Designing a nanobody against UPF0310 protein CBF30_03365

How does a binder grip a surface that mixes opposite charges and offers little hydrophobic area? This site on UPF0310 protein CBF30_03365, from Enterococcaceae, sets aspartates, lysines and an arginine among glutamines, alanines, a leucine and a tyrosine. Covering such polar groups strips away water, at a cost that new interactions must repay.

Target sequence: MNATRYWIGVASYDHVSTGVKQQFCQVCHGKSTPLNRMNTGDWLIYYSPKYHFKDSEPYQHFTALGQILDAAAYQVEMAPHFLPFRRDVRYRKNITPLALSFVQQHPLWSEYQSRLRFGHFEIPHELFALIGKELTKYK

Starting nanobody (VHH): QVQLQESGGGLVQPGGSLRLSCAASGTISIENRAGWYRQAPGKERELVASIFKDDDTDYAESVEGRFTISRDNVKNTLYLQMNSLKPEDTAMYYCRDFRTNSWGQGTQVTVSS

Folding the sequences together gives this model.
């Protein structure tokens, strides 16, 4: 029996919003390996640096919270020559996006800030609990 | 061999009702997570409703309050009750078993006067 793990994924908010509505996650330009690293029951938090991928204005909020479901990663066709992998997620409802600046105040975050460039990474329970509590604070 | 079979589609007037069924057979069981998607011409397939192993349900905002997903684990059958139908609900409706990523062939729902 494996301990629950906690992950951050990075995607623009419009992409995250589509995944929340369709109850899937897609990370790292659609690669399967990051999805396969997550176990059933693991938690995923999304961070959105921008509202739309091509925006010049930053957004920099945590935008979704969900639990990885008991299904393997699967491939879809989004466009000719773009066949990303996805994994099914049960997203929490009624979350309030949380500004990155709030999380930057926590001492532990400094060890993880640079990992945002990787697009998907594991975090300790303490950071997950901090971010998750604030995402679900107002219903 | 067909493992997910939708039925119950048809032509209905605005405000009407339809009940869709999805019979699962073979190795497919709808007791885990299962759901209904729809696809209108020229649009991407979208999740309409899903039911989880613990019987909790989730609905697209556009159908919440009008559609009800349910299942009968004895009959291995998933249902979608569609009330107060609107022309915007016109689409091919598909059932999906999430664990196996299995899909039916779909049933057409057409809402027009």
């Amino acid at each position: 029996m494996n301990a629950t793990r906690y992950w951050i994924g990075v995607a623009s908010y419009d992409h995250v919003s589509t995944g929340v509505k369709q109850q899937f996650c897609q990370v790292c330009h659609g690669k399967s390996t990051p999805l396969n690293r997550m176990n059933t029951g693991d938690w995923l938090i999304y961070y959105s640096p921008k509202y739309h991928f091509k925006d010049s204005e930053p957004y920099q909020h945590f935008t979704a919270l969900g639990q990885i479901l008991d299904a393997a990663a699967y491939q879809v066709e989004m466009a000719p020559h773009f066949l990303p992998f996805r994994r099914d997620v049960r997203y929490r409802k009624n979350i309030t996006p949380l500004a990155l600046s709030f999380v930057q105040q926590h001492p532990l975050w400094s060890e993880y800030q640079s990992r945002l460039r990787f697009g998907h990474f594991e975090i300790p329970h303490e950071l997950f609990a901090l971010i998750g509590k604030e995402l679900t604070k107002y219903k | 061999q067909v493992q997910l079979q939708e039925s119950g589609g048809g032509l209905v007037q605005p405000g009407g009702s339809l009940r869709l069924s999805c019979a699962a057979s073979g190795t497919i069981s709808i007791e885990n997570r299962a759901g209904w998607y729809r696809q209108a011409p020229g649009k991407e397939r979208e999740l309409v409703a899903s039911i989880f192993k613990d019987d909790d349900t989730d609905y697209a905002e556009s159908v919440e309050g009008r559609f009800t997903i349910s299942r009968d684990n004895v009959k291995n059958t998933l249902y979608l009750q569609m009330n107060s139908l609107k022309p915007e609900d016109t689409a091919m409706y598909y059932c999906r078993d999430f664990r196996t990523n299995s899909w039916g062939q779909g049933t057409q729902v057409t809402v027009s006067s």

The structures are predicted and the binding outcomes are computed from them, so neither is measured. Residues are numbered sequentially along each chain, without an antibody numbering scheme, and all mutations are in the binder.

Trial 1. Q: Arg33 in CDR1 hydrogen-bonds to target Gln23 and touches Leu69, while Asn101 in CDR3 rests against target Tyr74. Which way does affinity move with arginine 33 to serine plus asparagine 101 to tryptophan? A: Sharply downward, in the prediction. The variant has no reliable placement on the target, so its contacts are unknown, and neither mutation can be blamed alone.

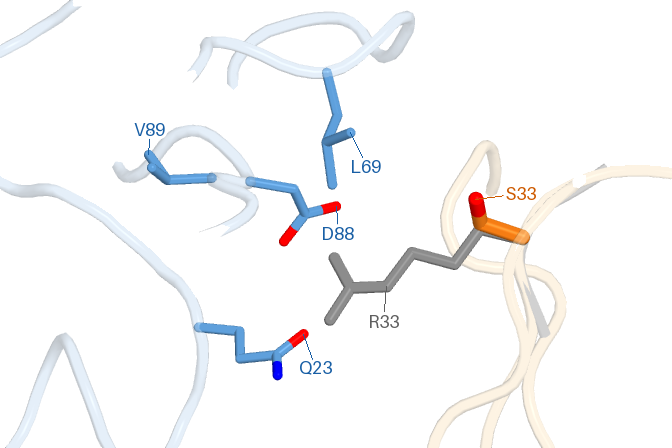
Arginine 33 to serine is overlaid on the earlier pose near target Gln23, Leu69, Asp88 and Val89, with the old side chain gray, the new one orange and target residues blue. In every panel, a dashed line is a polar contact in that particular model; the text counts only contacts that most of the models share.

Trial 2. Q: Asp54 in CDR2 forms a salt bridge with target Arg90. Would aspartate 54 to tryptophan make a stronger or a weaker candidate? A: A far weaker one is predicted. No dependable pose emerges, perhaps because the bulky ring is hard to accommodate here.

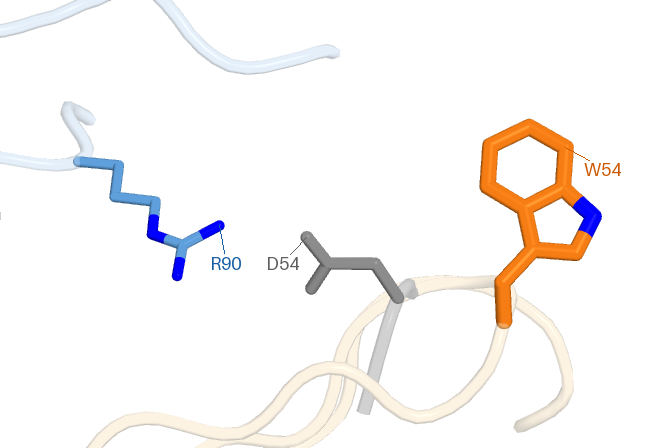
Aspartate 54 to tryptophan is shown with target Arg90.

Trial 3. Q: Aspartate 54 to glutamine replaces the same partner of target Arg90 with a neutral amide: keep or toss? A: Keep; predicted binding improves greatly, making this the best design so far. Gln54 has no lasting target contact, and the pose shifts. Binder Tyr37 now touches target Gln22 and hydrogen-bonds to its backbone, while binder Leu47 loses its backbone bond to that residue. Binder Arg33 leaves target Gln23 and sits near the like-charged Arg90. The gain may come from the new pose, though these mixed changes do not clearly explain it.

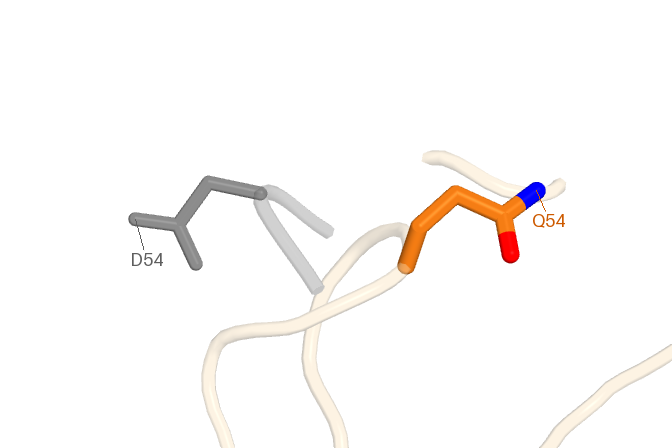
Aspartate 54 to glutamine is shown with the old binder overlaid on the new pose.

Trial 4. Q: Phe98 in CDR3 lies against target Leu69 and Asp88. Would phenylalanine 98 to arginine tighten or loosen the grip? A: Loosen it greatly, according to the prediction. The binder cannot be placed with confidence, which suggests that a flexible, charged side chain is a poor substitute for the ring in this particular design.

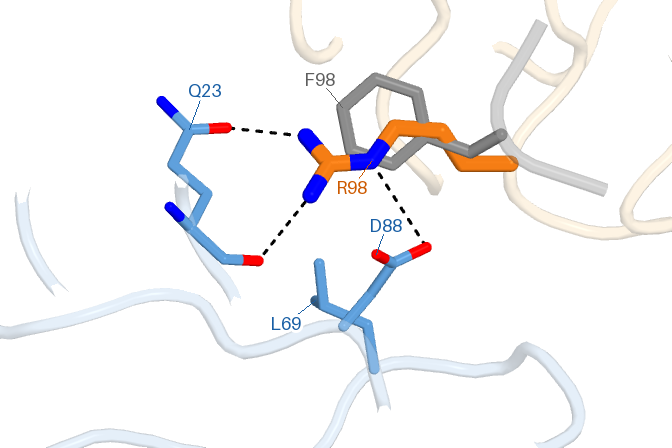
Phenylalanine 98 to arginine appears beside target Gln23, Leu69 and Asp88.

Trial 5. Q: Tyr59 in CDR2 hydrogen-bonds through its backbone to target Lys93. How does tyrosine 59 to alanine compare with the best design so far? A: It is expected to underperform. The backbone bond survives, so the contacts do not explain the loss; the ring may help support the binder's own structure.

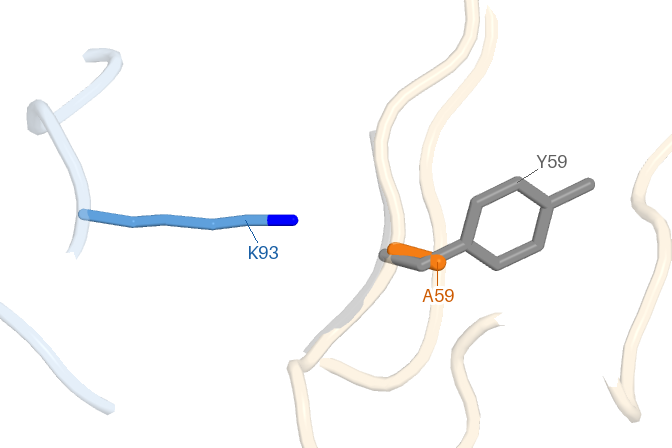
Tyrosine 59 to alanine is shown with target Lys93.

Trial 6. Q: Binder Glu31 in CDR1 and Gln54 make no persistent target contact, while Phe98 touches target Leu69 and Asp88. Where does affinity go with glutamate 31 to arginine, glutamine 54 to aspartate and phenylalanine 98 to arginine? A: Upward, as computed, and all three carry forward. Asp54 regains its salt bridge with target Arg90. Arg98 pairs with target Asp88 and hydrogen-bonds to the side chain and backbone of Gln23. The pose shifts: binder Leu47 replaces Tyr37 at target Gln22, and binder Arg33 moves away from target Arg90 and bonds to the Asp70 backbone. Since Arg98 alone fares badly in trial 4, its value seems to depend on the accompanying mutations.

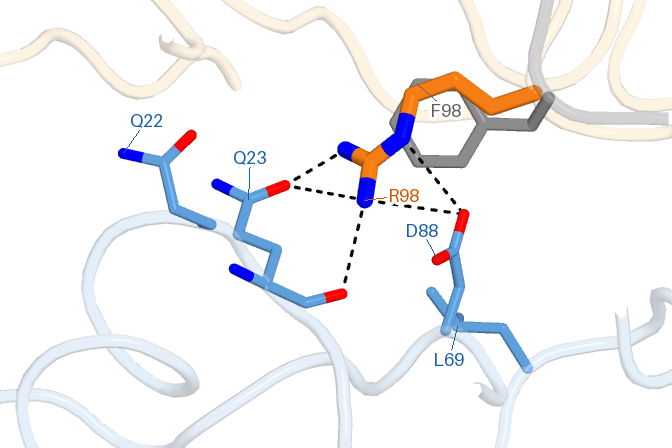
Phenylalanine 98 to arginine appears among target Gln22, Gln23, Leu69 and Asp88.

Trial 7. Q: Binder Arg33 touches target Leu69 and bonds to the Asp70 backbone, while Asp55 in CDR2 has no stable target contact. Arginine 33 to asparagine with aspartate 55 to glycine: keep or toss? A: Keep; modelled binding improves, and this becomes the best design so far. Asn33 still touches target Leu69, now joined by binder Phe52 and Arg98, although Arg98 loses its bond to the target's Gln23 backbone. Gly55 stays unengaged. Better burial of the hydrophobic leucine may explain the gain, but neither mutation is tested alone.

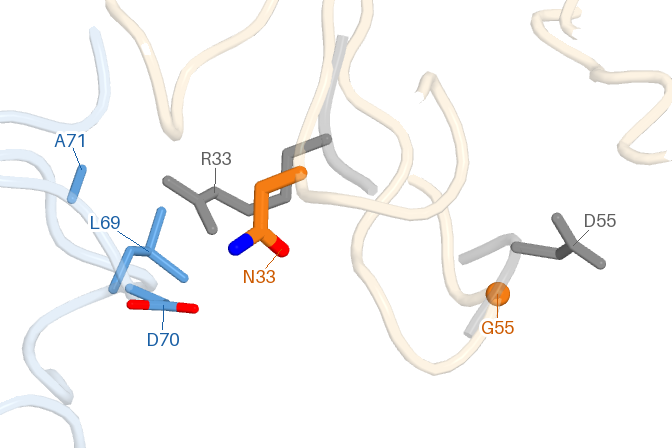
Arginine 33 to asparagine and aspartate 55 to glycine are shown with target Leu69, Asp70 and Ala71.

Trial 8. Q: Phe52 in CDR2 nestles against target Gln23, Leu69 and Arg90, and binder Arg98 engages target Gln23, Leu69 and Asp88. Would phenylalanine 52 to arginine plus arginine 98 to leucine tighten or loosen the grip? A: The predicted grip is much looser. No trustworthy pose results. Leucine cannot form a salt bridge, and Arg52 might repel target Arg90, so either could contribute.

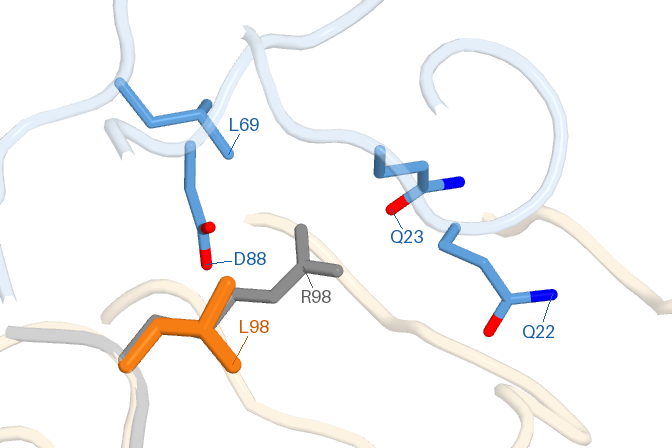
Arginine 98 to leucine is overlaid on the earlier pose near target Gln22, Gln23, Leu69 and Asp88.

Trial 9. Q: Lys53 in CDR2 forms a salt bridge with target Asp70, as Arg96 in CDR3 does with target Asp88. How does the binder fare with lysine 53 to arginine and arginine 96 to isoleucine? A: It is predicted to fall far behind the best design so far. Neither new residue holds a target contact, even though Arg53 retains the charge. Losing one or both salt bridges is the likely cause.

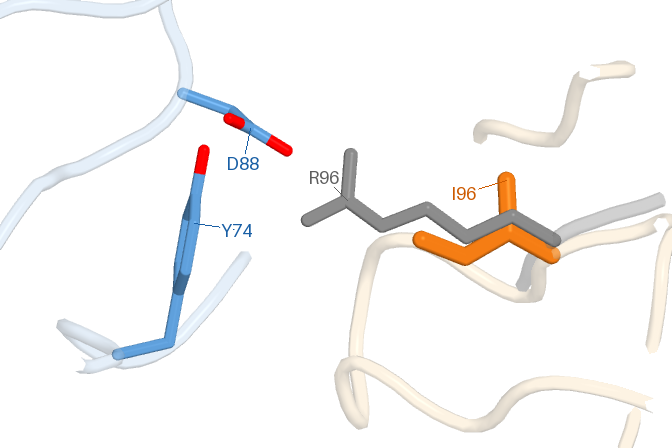
Arginine 96 to isoleucine appears beside target Tyr74 and Asp88.

Trial 10. Q: Binder Phe52 touches target Gln23, Leu69 and Arg90, and binder Arg96 pairs with target Asp88. Which direction does affinity take with phenylalanine 52 to leucine and arginine 96 to tyrosine? A: Computed affinity drops steeply. The pose is too uncertain to interpret, but a smaller packing surface at 52 and the missing charge at 96 are both plausible causes.

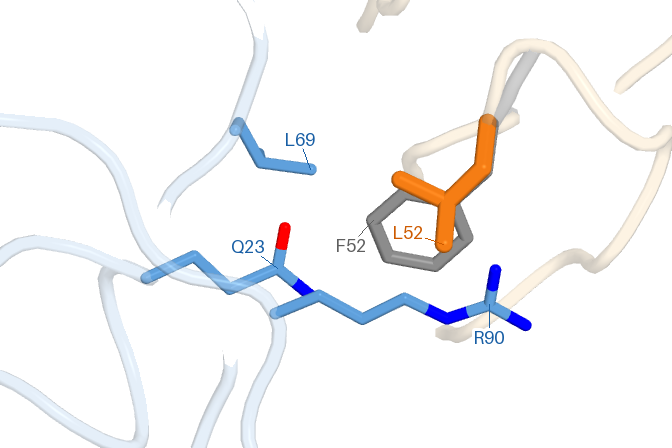
Phenylalanine 52 to leucine is overlaid on the earlier pose near target Gln23, Leu69 and Arg90.

Trial 11. Q: Would arginine 96 to asparagine, changing only this partner of target Asp88, give a stronger or a weaker candidate? A: Much weaker, the prediction says. The short, neutral Asn96 keeps no hold on the target, and the other contacts are unchanged. This isolates position 96 and suggests that its lost salt bridge also matters in trials 9 and 10.

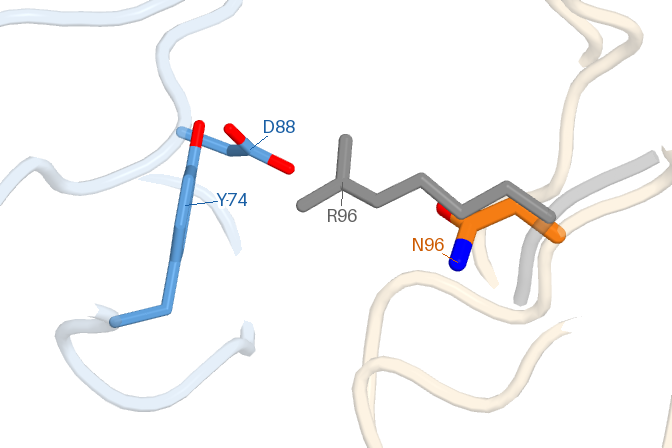
Arginine 96 to asparagine is shown with target Tyr74 and Asp88.

Trial 12. Q: Asp58 in CDR2 hydrogen-bonds to target Gln23 and forms a salt bridge with Lys93, while binder Arg96 pairs with target Asp88. Aspartate 58 to alanine with arginine 96 to asparagine: keep or toss? A: Toss; expected binding worsens greatly. Ala58 only grazes target Gln23, and Asn96 is disengaged. Because Asn96 alone brings a large loss, the cost of Ala58 is unknown.

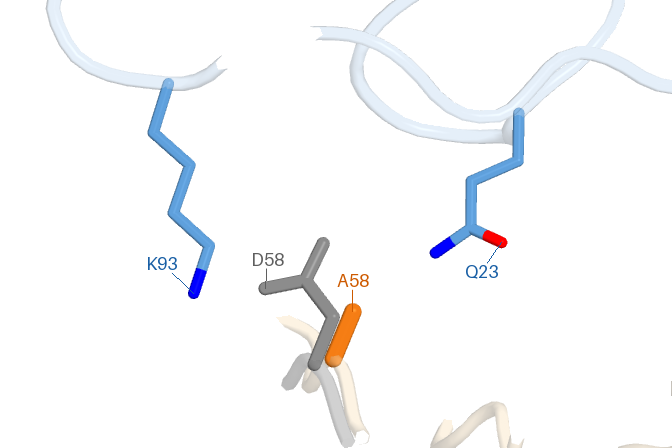
Aspartate 58 to alanine appears beside target Gln23 and Lys93.

Trial 13. Q: Arg99 in CDR3 forms a salt bridge with target Asp70. Would arginine 99 to asparagine tighten or loosen the grip? A: Neither, likely; predicted binding is about the same. Asn99 just brushes target Asp70 and Ala71, while binder Arg98 trades its contact with target Leu69 for added ones with Gln23 and Asp88. The bridge may be dispensable because binder Lys53 also pairs with target Asp70. The design retains Arg99.

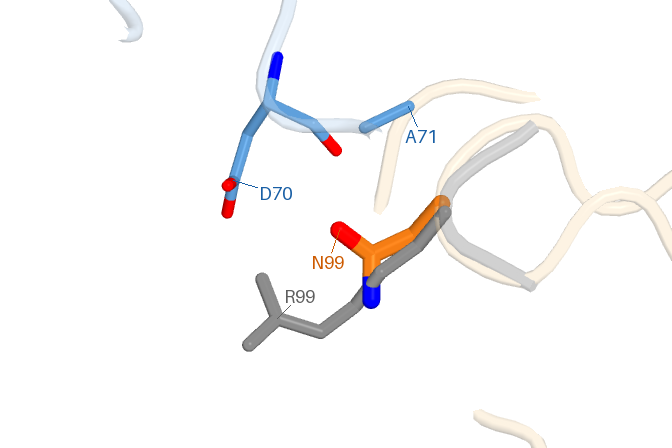
Arginine 99 to asparagine is shown with target Asp70 and Ala71.

Trial 14. Q: Binder Arg99 pairs with target Asp70, and binder Asn101 touches target Tyr74. What do arginine 99 to tyrosine and asparagine 101 to serine do to binding? A: As modelled, the variant roughly matches the best design so far, which stays unchanged. Tyr99 leans on target Asp70, and Ser101 maintains contact with target Tyr74. Binder Asn32 gains a hydrogen bond to target Asp70, possibly helping offset the lost bridge.

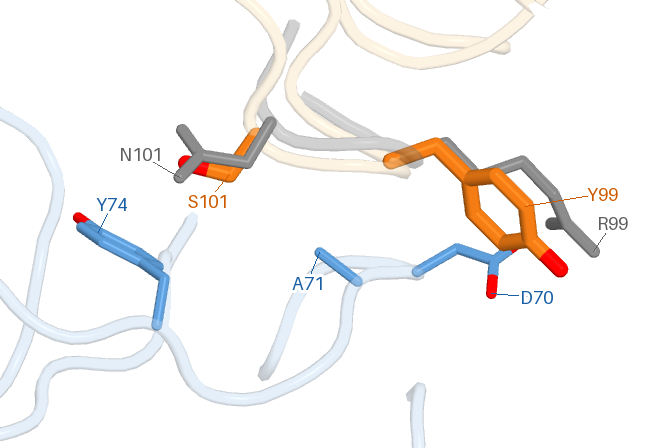
Arginine 99 to tyrosine and asparagine 101 to serine appear with target Asp70, Ala71 and Tyr74.

Trial 15. Q: Asp56 in CDR2 forms a salt bridge with target Arg90, binder Asp58 engages target Gln23 and Lys93, and binder Asn101 touches target Tyr74. Do aspartate 56 to tyrosine, aspartate 58 to glutamine and asparagine 101 to phenylalanine make a stronger or a weaker candidate? A: Far weaker, by prediction. No convincing pose is found. Removing the acids may be responsible, though a large aromatic at 101, also present in trial 1, could contribute.

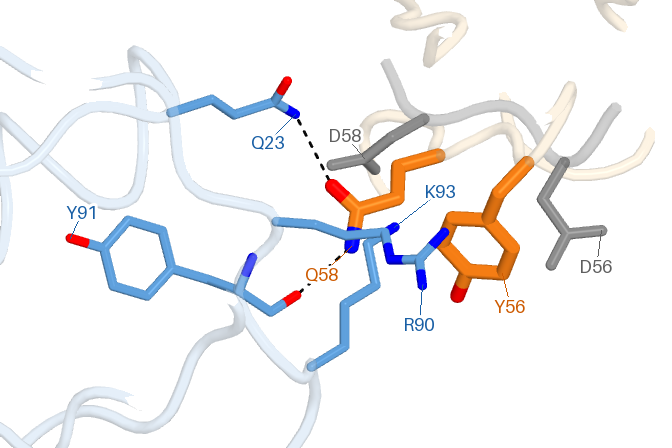
Aspartate 58 to glutamine and aspartate 56 to tyrosine are shown with target Gln23, Arg90, Tyr91 and Lys93.

The best design overall comes from trial 7. It has a confidently modelled interface and is predicted to bind far better than the start. It carries glutamate 31 to arginine, arginine 33 to asparagine, aspartate 55 to glycine and phenylalanine 98 to arginine, with position 54 back to aspartate.

Final sequence: QVQLQESGGGLVQPGGSLRLSCAASGTISIRNNAGWYRQAPGKERELVASIFKDGDTDYAESVEGRFTISRDNVKNTLYLQMNSLKPEDTAMYYCRDRRTNSWGQGTQVTVSS

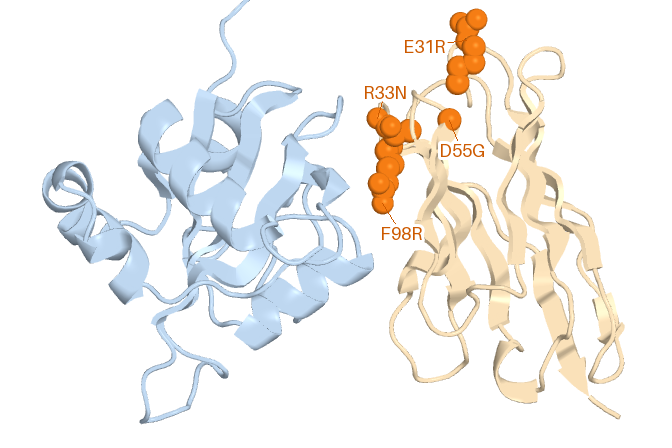
The final complex shows the target in pale blue and the binder in pale orange, with side chains that differ from the start as orange spheres.

What does this target want from a binder? The predictions favor matched charges around a small packed patch. Arg96, paired with target Asp88, has the clearest support. In CDR2, acidic Asp54 and Asp56 face target Arg90, and binder Asp58 faces target Lys93, although glutamine at 54 does well in another pose. Binder Phe52, Asn33 and Arg98 cover target Leu69, while binder Leu47 and Ser50 hydrogen-bond to target Gln22 and Gln23 respectively. Arg98 also reaches target Asp88, but is favored only in designs that include Arg31 and Asp54.

Position 99 tolerates asparagine, or tyrosine alongside serine at 101. The predictions argue against replacing Arg96, trimming Tyr59 to alanine or placing tryptophan at 54. Less certainly, because these mutations come in groups, they also discourage losing the Phe52 ring, neutralizing Asp56 and Asp58, or putting a large aromatic at 101.